Side-chain replacements in a minibinder for mouse THEM6

The target was the protein THEM6 from Mus musculus.

Target sequence: WYLVRVPCAVLRARLLQPRVRDLLAEQRYAGRVLPSDLDLLLHMNNARYLREADVARAAHLTRCGVLGALRDLNAHTVLAASCARYRRSLRLFEPFEVHTRLQGWDDRAFYLEARFVSLRDGFVCALLRFRQHVLGTSPDRVVQHLCKRRVEPPELPEDLKHWISYNETSSQLLRAESGLSDRKDQ

Starting minibinder: YRRRIRIIEAMMREEDERYRRDIRTINRIRRRNPGNRRLQRLADETEEELAEEHRFYMLFLQLIIDILRMMMQNQ

Here is the predicted structure of the unmutated complex.
């Protein structure tokens, strides 16, 4: 399921969907709650939110050119962290959209947001965030490659700044447990 | 290449099984709720969307297999 949908989304984005030239523009991806998506409490399974967002994120990064730029720079990307806030359950057969946005970047990663919006009433049912690490180059180099000029990172939302700080502290604590505390974590 | 083809064929079988399972469940829901016009409409919309996605995924996977077979013969 995951191994099918992500490659298909990348291919569809490359061949059938228009390029999104504004790197920070919102993109939207339709979805529907299926019987197989339900958990034992008859709510959309939490893992399904992550899988839907993975598919949407792959399409987003393809259409905005980031995946292509990474290939041009002989670089790649990995998902380093994600978080999710669940506000209201999506019901069986409920149509929804995944609204994706690149919120910004730092020296190591791109930060993406995915909102699960009910098409029944417009409510934001879930909010997910992603730390997409860049390996072999930097996010600044990727953006410069795409835009043909240097672009300053946008100001990150306050709650995202707190999540980034949390991730950095968590990494520091884990390194301390393994005796790697002499390494700097900025 | 031959190992990759077998993996993709397994992915196609898994996708087909999942599709069939969801269709059976949708049909069961229809039969158990014959007077619920809203639920019938939602089930119809969902089945149509699911069938379109299923066709796309199976076409995509078959295309990959065809490309891999071509590459094996054209080395």
């Amino acid at each position: 399921w995951y191994l099918v949908r992500v490659p298909c989304a990348v291919l569809r984005a490359r061949l059938l969907q228009p390029r999104v030239r504004d790197l920070l523009a919102e993109q939207r991806y339709a979805g529907r709650v299926l019987p197989s998506d339900l958990d034992l409490l008859l709510h959309m399974n939490n893992a399904r939110y992550l899988r839907e967002a993975d598919v949407a994120r792959a399409a987003h990064l393809t259409r905005c050119g980031v995946l292509g730029a990474l290939r041009d720079l002989n670089a790649h990307t990995v998902l380093a962290a994600s978080c999710a806030r669940y506000r209201r359950s999506l019901r069986l057969f409920e149509p929804f959209e995944v609204h994706t946005r690149l919120q910004g970047w730092d020296d190591r990663a791109f930060y993406l947001e995915a909102r699960f919006v009910s098409l029944r009433d417009g409510f934001v049912c879930a909010l997910l965030r992603f730390r997409q690490h860049v390996l072999g180059t930097s996010p600044d180099r990727v953006v410069q490659h795409l835009c043909k000029r240097r672009v300053e990172p946008p100001e990150l939302p306050e709650d995202l700044k707190h999540w980034i700080s949390y991730n950095e502290t968590s990494s520091q604590l884990l390194r301390a447990e393994s005796g790697l505390s002499d390494r700097k974590d900025q | 290449y031959r190992r990759r083809i077998r993996i993709i064929e397994a992915m196609m079988r898994e996708e087909d099984e999942r599709y069939r399972r969801d269709i059976r469940t949708i049909n069961r829901i229809r039969r158990r709720n014959p007077g619920n016009r809203r639920l019938q409409r939602l089930a119809d919309e969902t089945e149509e969307e699911l069938a379109e996605e299923h066709r796309f995924y199976m076409l995509f996977l078959q295309l990959i297999i065809d490309i891999l077979r071509m590459m094996m013969q054209n080395q």

All structures, and all gains or losses in binding, were computed rather than measured.

Trial 1. The starting design, as the first template, received p.Asp22Trp, p.Ala43Phe and p.Leu50Met. Asp22, on the binder's first helix, had hydrogen-bonded to target Ser36, while Ala43 and Leu50, on the second, had rested against target Phe93 and Leu34, respectively. A large predicted loss followed. No reliable bound arrangement emerged, so crowding by the new aromatic rings was only a plausible explanation.

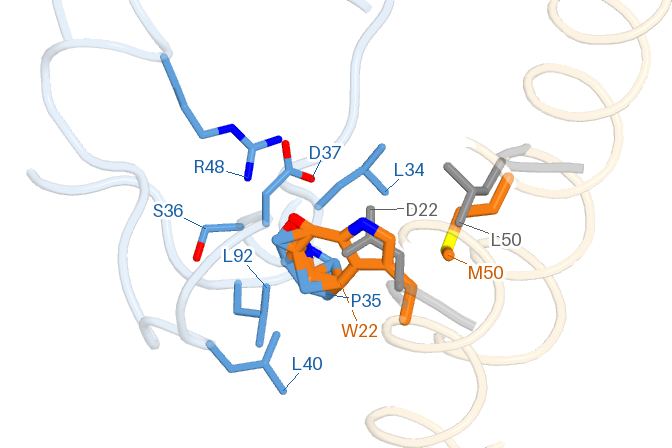
The binder replacements p.Asp22Trp and p.Leu50Met, with old side chains gray, new ones orange, and target residues, including Leu34, Pro35 and Ser36, blue. In every panel, a dashed line is a polar contact in that particular model; some don't hold up in repeat predictions, and the text doesn't count them.

Trial 2. The replacements were p.Thr25Leu, p.Arg38Glu and p.Phe56Glu. Thr25 had touched target Pro35, Arg38 had lacked a lasting partner, and Phe56 had lain against target Arg12 and Leu16. The result was a predicted gain, and this design became the template. Leu25 reached both Pro35 and Ser36 of the target, whereas Glu38 remained unpaired and Glu56 only grazed Arg12. Fuller packing by leucine may have helped, although its effect was not isolated.

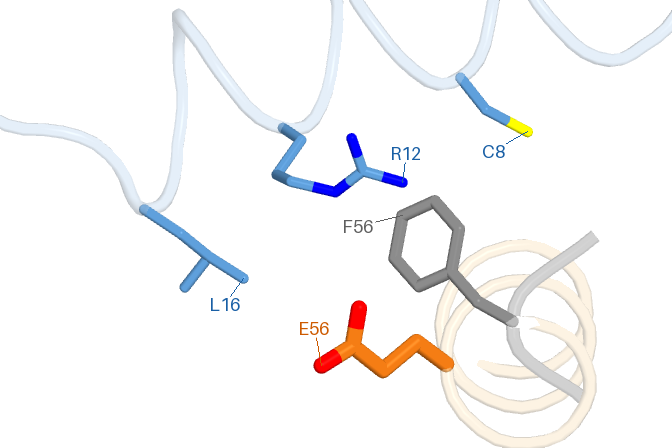
The site of p.Phe56Glu, with target Cys8, Arg12 and Leu16.

Trial 3. Next came p.Glu14Met, p.Ile26Met and p.Phe60Pro. Glu14 had hydrogen-bonded to the backbone of target Trp1 and touched Val4, Ile26 had met target Pro35 and Phe93, and Phe60 had brushed target Arg12. The predicted loss was large, and the binder could not be placed with confidence. Proline, which lacks a backbone amide hydrogen, may have disrupted the second helix.

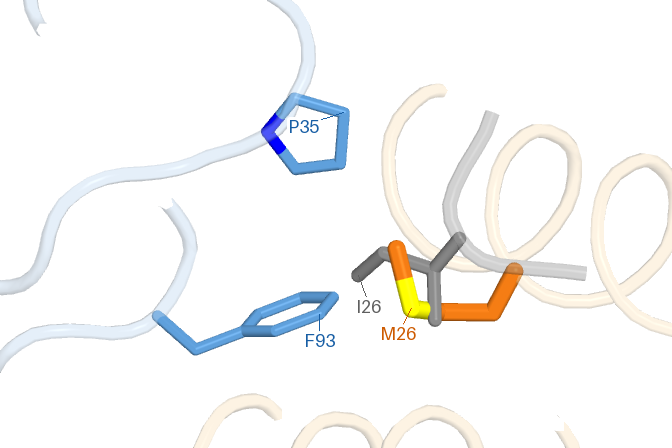
The replacement p.Ile26Met beside target Pro35 and Phe93.

Trial 4. This trial combined p.Ile26Phe, p.Ile29Phe and p.Leu50Gln. Both isoleucines had contacted target Pro35 and Phe93, with Ile29 also reaching Leu92, while Leu50 had adjoined target Leu34. Together the replacements brought a large predicted loss. Both new rings still met Phe93, and Gln50 stayed against Leu34, but binder Tyr57 parted from target Arg5. The rings may have been too bulky, or the polar amide ill suited to a hydrocarbon neighbour.

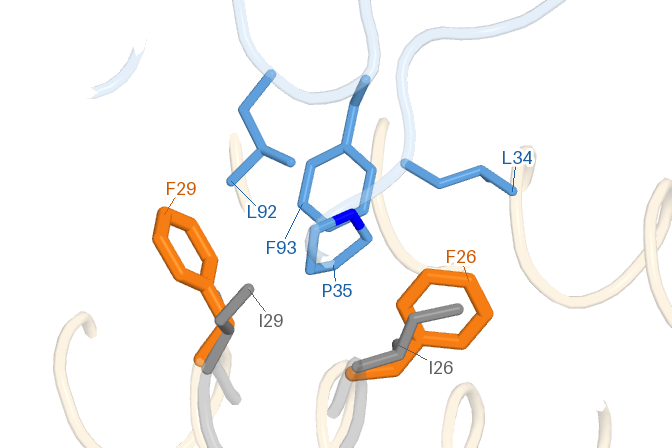
The replacements p.Ile26Phe and p.Ile29Phe, with target Leu34, Pro35, Leu92 and Phe93.

Trial 5. The template was given p.Glu14Val, p.Leu39Ile and p.Tyr57Thr. Glu14 had engaged target Trp1 and Val4, Leu39 had touched target Phe93, and Tyr57 had hydrogen-bonded to target Arg5 while lying against Cys8. Predicted binding was essentially unchanged, and the template was kept. Val14 retained only the Val4 contact, Ile39 scarcely reached Phe93, and Thr57 hydrogen-bonded to target Arg12. New interactions may have offset those surrendered.

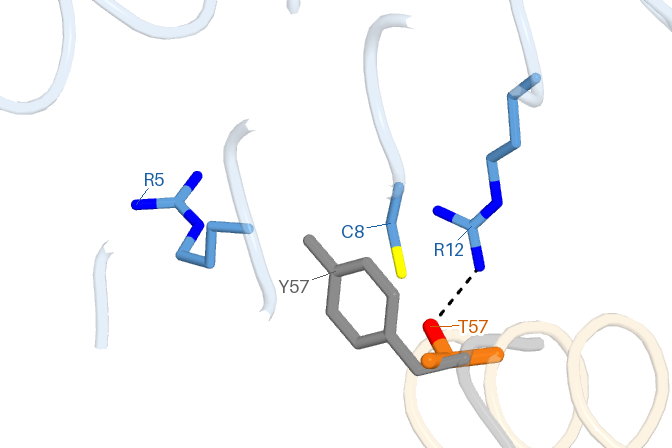
The site of p.Tyr57Thr, with target Arg5, Cys8 and Arg12.

Trial 6. Here p.Leu39Ile and p.Tyr57Thr recurred with p.Ile26Thr, which altered a neighbour of target Pro35 and Phe93. Neither gain nor loss was predicted, so the template stood. Ile39 and Thr57 behaved as before, and Thr26 kept Phe93 but released Pro35. The contact between position 26 and that proline therefore seemed dispensable.

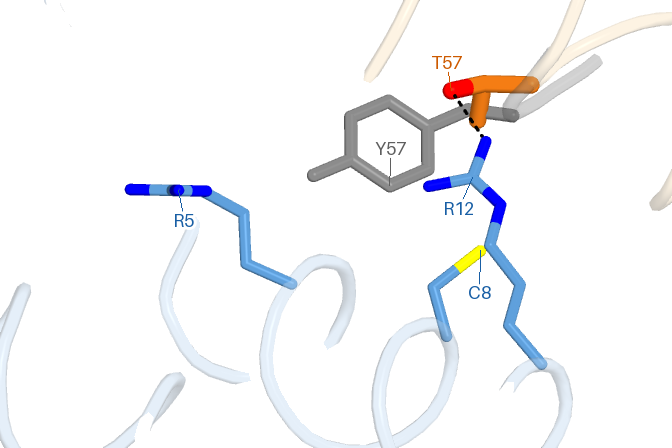
Target Arg5, Cys8 and Arg12 around the binder replacement p.Tyr57Thr.

Trial 7. The replacements p.Glu17Arg and p.Asn33Leu, at first-helix and loop positions without persistent target contacts, accompanied p.Glu49Asp. Glu49 had formed a salt bridge with target Arg32. The prediction remained about level, and none was adopted. Asp49 preserved the bridge, suggesting that this position could spare a methylene group if the charge remained.

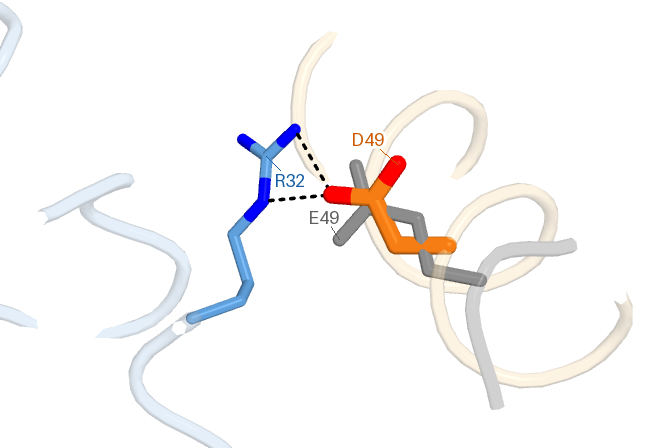
The replacement p.Glu49Asp beside target Arg32.

Trial 8. This variant carried p.Asp22Gln, p.Leu39Val and p.Glu45Asp. Asp22 had hydrogen-bonded to target Ser36, Leu39 had met target Phe93, and Glu45 had paired with target Arg32. A loss was predicted. Gln22 kept the hydrogen bond and added contact with target Leu34, but Val39 and Asp45 hardly reached their partners. Shortening probably cost both packing and a salt bridge, with position 45 apparently more sensitive to length than position 49.

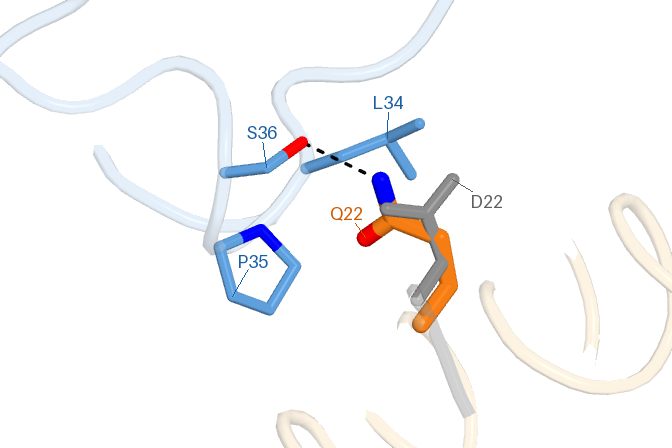
The site of p.Asp22Gln, with target Leu34, Pro35 and Ser36.

Trial 9. The replacements p.Glu14Val and p.Glu49Asp returned alongside p.Phe60Leu. Glu14 had contacted target Trp1 and Val4, Glu49 had bridged to target Arg32, and Phe60 had only skimmed target Arg12. This set produced a predicted gain and became the template. Leu60 settled against Arg12, as did binder Glu56, while Asp49 held its bridge and Val14 merely brushed Trp1. Since the other replacements had appeared in neutral trials, a better fit of leucine against the target helix was the likeliest cause.

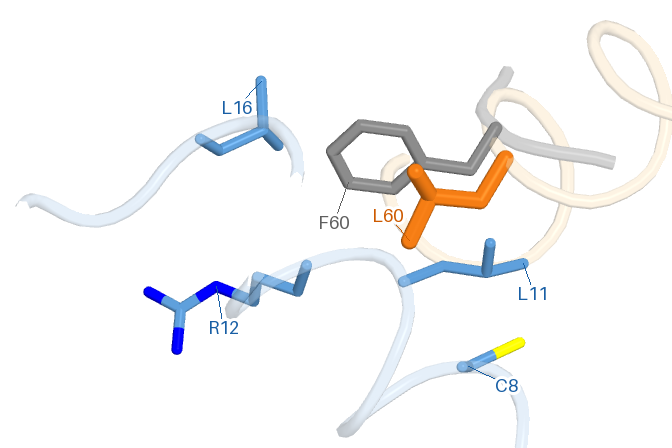
The replacement p.Phe60Leu, with target Cys8, Leu11, Arg12 and Leu16.

Trial 10. The template next received p.Asp22Glu, p.Ile26Thr and p.Tyr57Thr. Asp22 had bonded to target Ser36, Ile26 had touched target Pro35 and Phe93, and Tyr57 had engaged target Arg5 and Cys8. A gain was predicted, and all three were carried forward. The longer Glu22 kept its hydrogen bond and reached target Leu34, Thr26 retained Phe93, and Thr57 made only glancing contact with target Cys8 and Arg12. The added packing may have helped, but binder Glu56 lost its hold on Arg12, and the contacts gave no clear explanation.

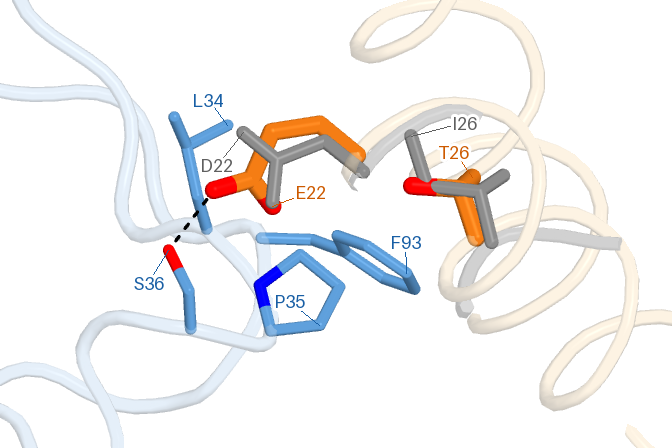
The replacements p.Asp22Glu and p.Ile26Thr, with target Leu34, Pro35, Ser36 and Phe93.

Trial 11. The reversions p.Glu22Asp and p.Thr26Ile were joined by p.Arg21Lys. Arg21 had grazed target Ser36, Glu22 had met target Leu34 and Ser36, and Thr26 had touched target Phe93. With no appreciable change predicted, the template stayed. Lys21 had no regular partner, Asp22 kept only Ser36, and Ile26 regained target Pro35. The two pairings at positions 22 and 26 appeared about equivalent, which cautioned against crediting the preceding gain to Glu22 alone.

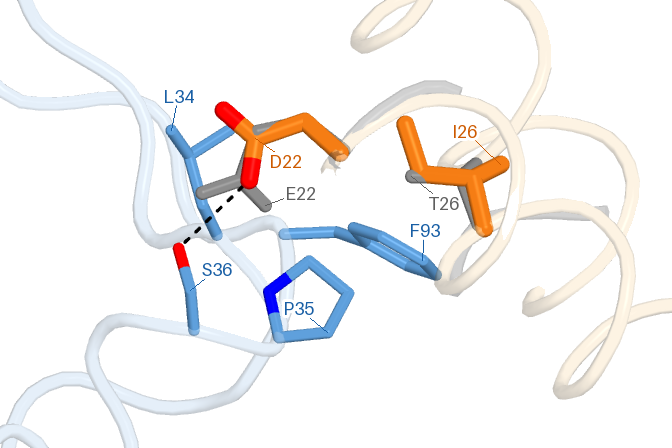
The replacements p.Glu22Asp and p.Thr26Ile near target Leu34, Pro35, Ser36 and Phe93.

Trial 12. This trial introduced p.Arg18Leu, p.Glu38Gln and p.Glu45Gly. In the template, Arg18 had lightly touched target Leu34, while Glu38 and Glu45 had formed salt bridges with target Arg120 and Arg32, respectively. The outcome was a predicted loss. Leu18 found target Trp1, but both bridges disappeared. Removing the acids probably outweighed the new packing, and flexible glycine may also have loosened the second helix.

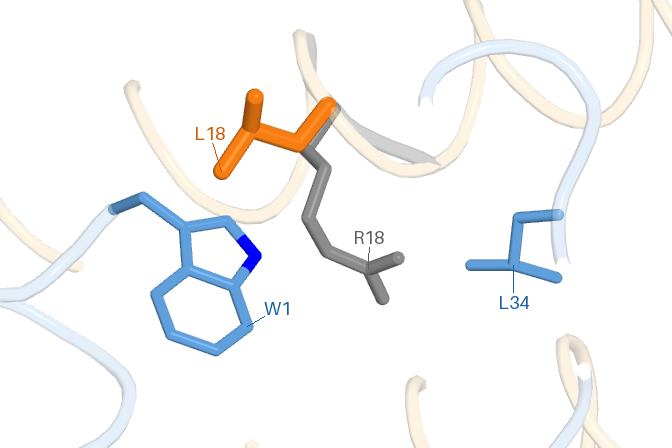
The site of p.Arg18Leu, with target Trp1 and Leu34.

Trial 13. The replacements were p.Thr26Val, p.Ala43Met and p.Leu50Ile. Thr26 and Ala43 had both bordered target Phe93, and Leu50 had rested on target Leu34. A large loss was predicted. Met43 and Ile50 kept those partners, but Val26 disengaged, and binder Glu22 lost target Leu34 and Ser36. Methionine in a space suited to alanine may have displaced the first helix, although the β-branched Ile50 could also have contributed.

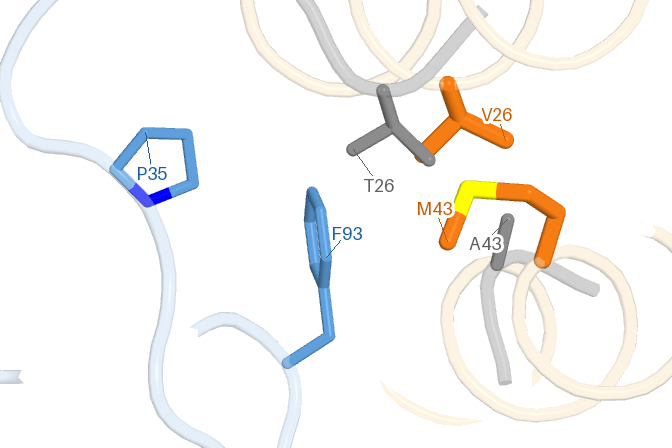
The replacements p.Ala43Met and p.Thr26Val, with target Pro35 and Phe93.

Trial 14. The reversions p.Val14Glu and p.Leu60Phe were combined with p.Leu39Ile. Val14 had touched target Val4, Leu39 had met target Phe93, and Leu60 had nestled among target Cys8, Leu11 and Arg12. The variant showed a predicted loss. Glu14 recovered its hydrogen bond to target Trp1, but Ile39 left Phe93, and Phe60 shifted to target Leu11, Leu15 and Leu16. Together with trial 9, this suggested that leucine suited position 60 better, though neither trial isolated it.

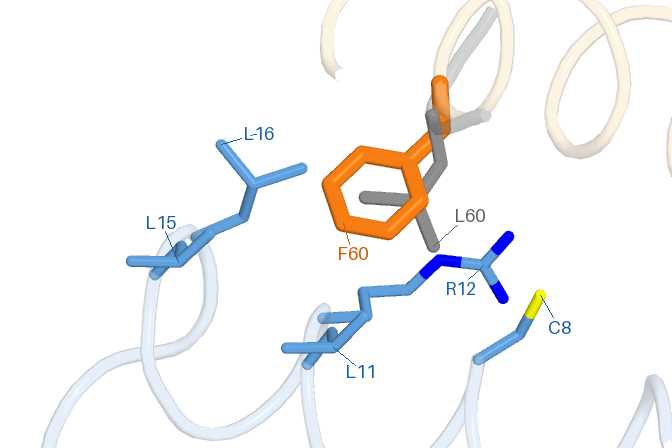
The replacement p.Leu60Phe, with target Cys8, Leu11, Arg12, Leu15 and Leu16.

The best design was the template from trial 10, which showed a large predicted gain over the start, with an interface modelled at moderate confidence. It carried p.Glu14Val, p.Asp22Glu, p.Thr25Leu, p.Ile26Thr, p.Arg38Glu, p.Glu49Asp, p.Phe56Glu, p.Tyr57Thr and p.Phe60Leu.

Final sequence: YRRRIRIIEAMMRVEDERYRREIRLTNRIRRRNPGNRELQRLADETEEDLAEEHRETMLLLQLIIDILRMMMQNQ

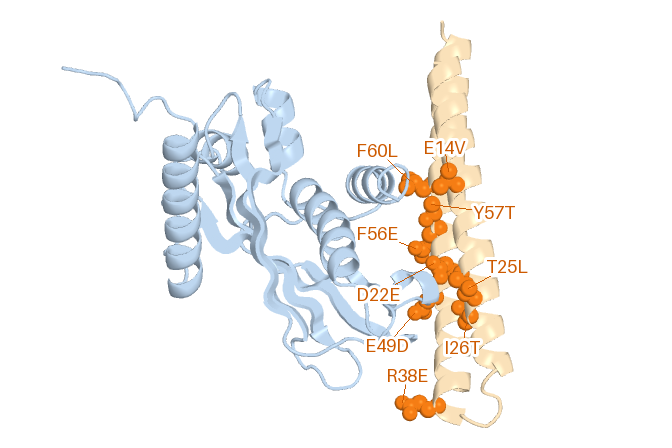
The final complex, with the target pale blue, the binder pale orange, and side chains that differ from the start as orange spheres.

Although replacements were only tested in groups, the predictions favored enclosing target Phe93 and Pro35 with small or aliphatic side chains, supplied by binder Leu25, Thr26 or Ile26, Ile29, Leu39, Leu42, Ala43 and Thr46. They also favored Leu50 against target Leu34, and either acid at position 22 for target Ser36. Target arginines were best met by carboxylates: a full-length Glu45 and either acid at 49 for Arg32, Glu38 for Arg120, and the unvaried Glu53 for Arg5. Binder Met11, Val14, Leu60, Leu61 and Ile64 provided nonpolar cover for the target from Val4 to Arg12. The predictions disfavored combinations that enlarged Ala43, replaced Leu50, shortened Glu45, put aromatic rings at 22, 26 or 29, or introduced proline into the second helix.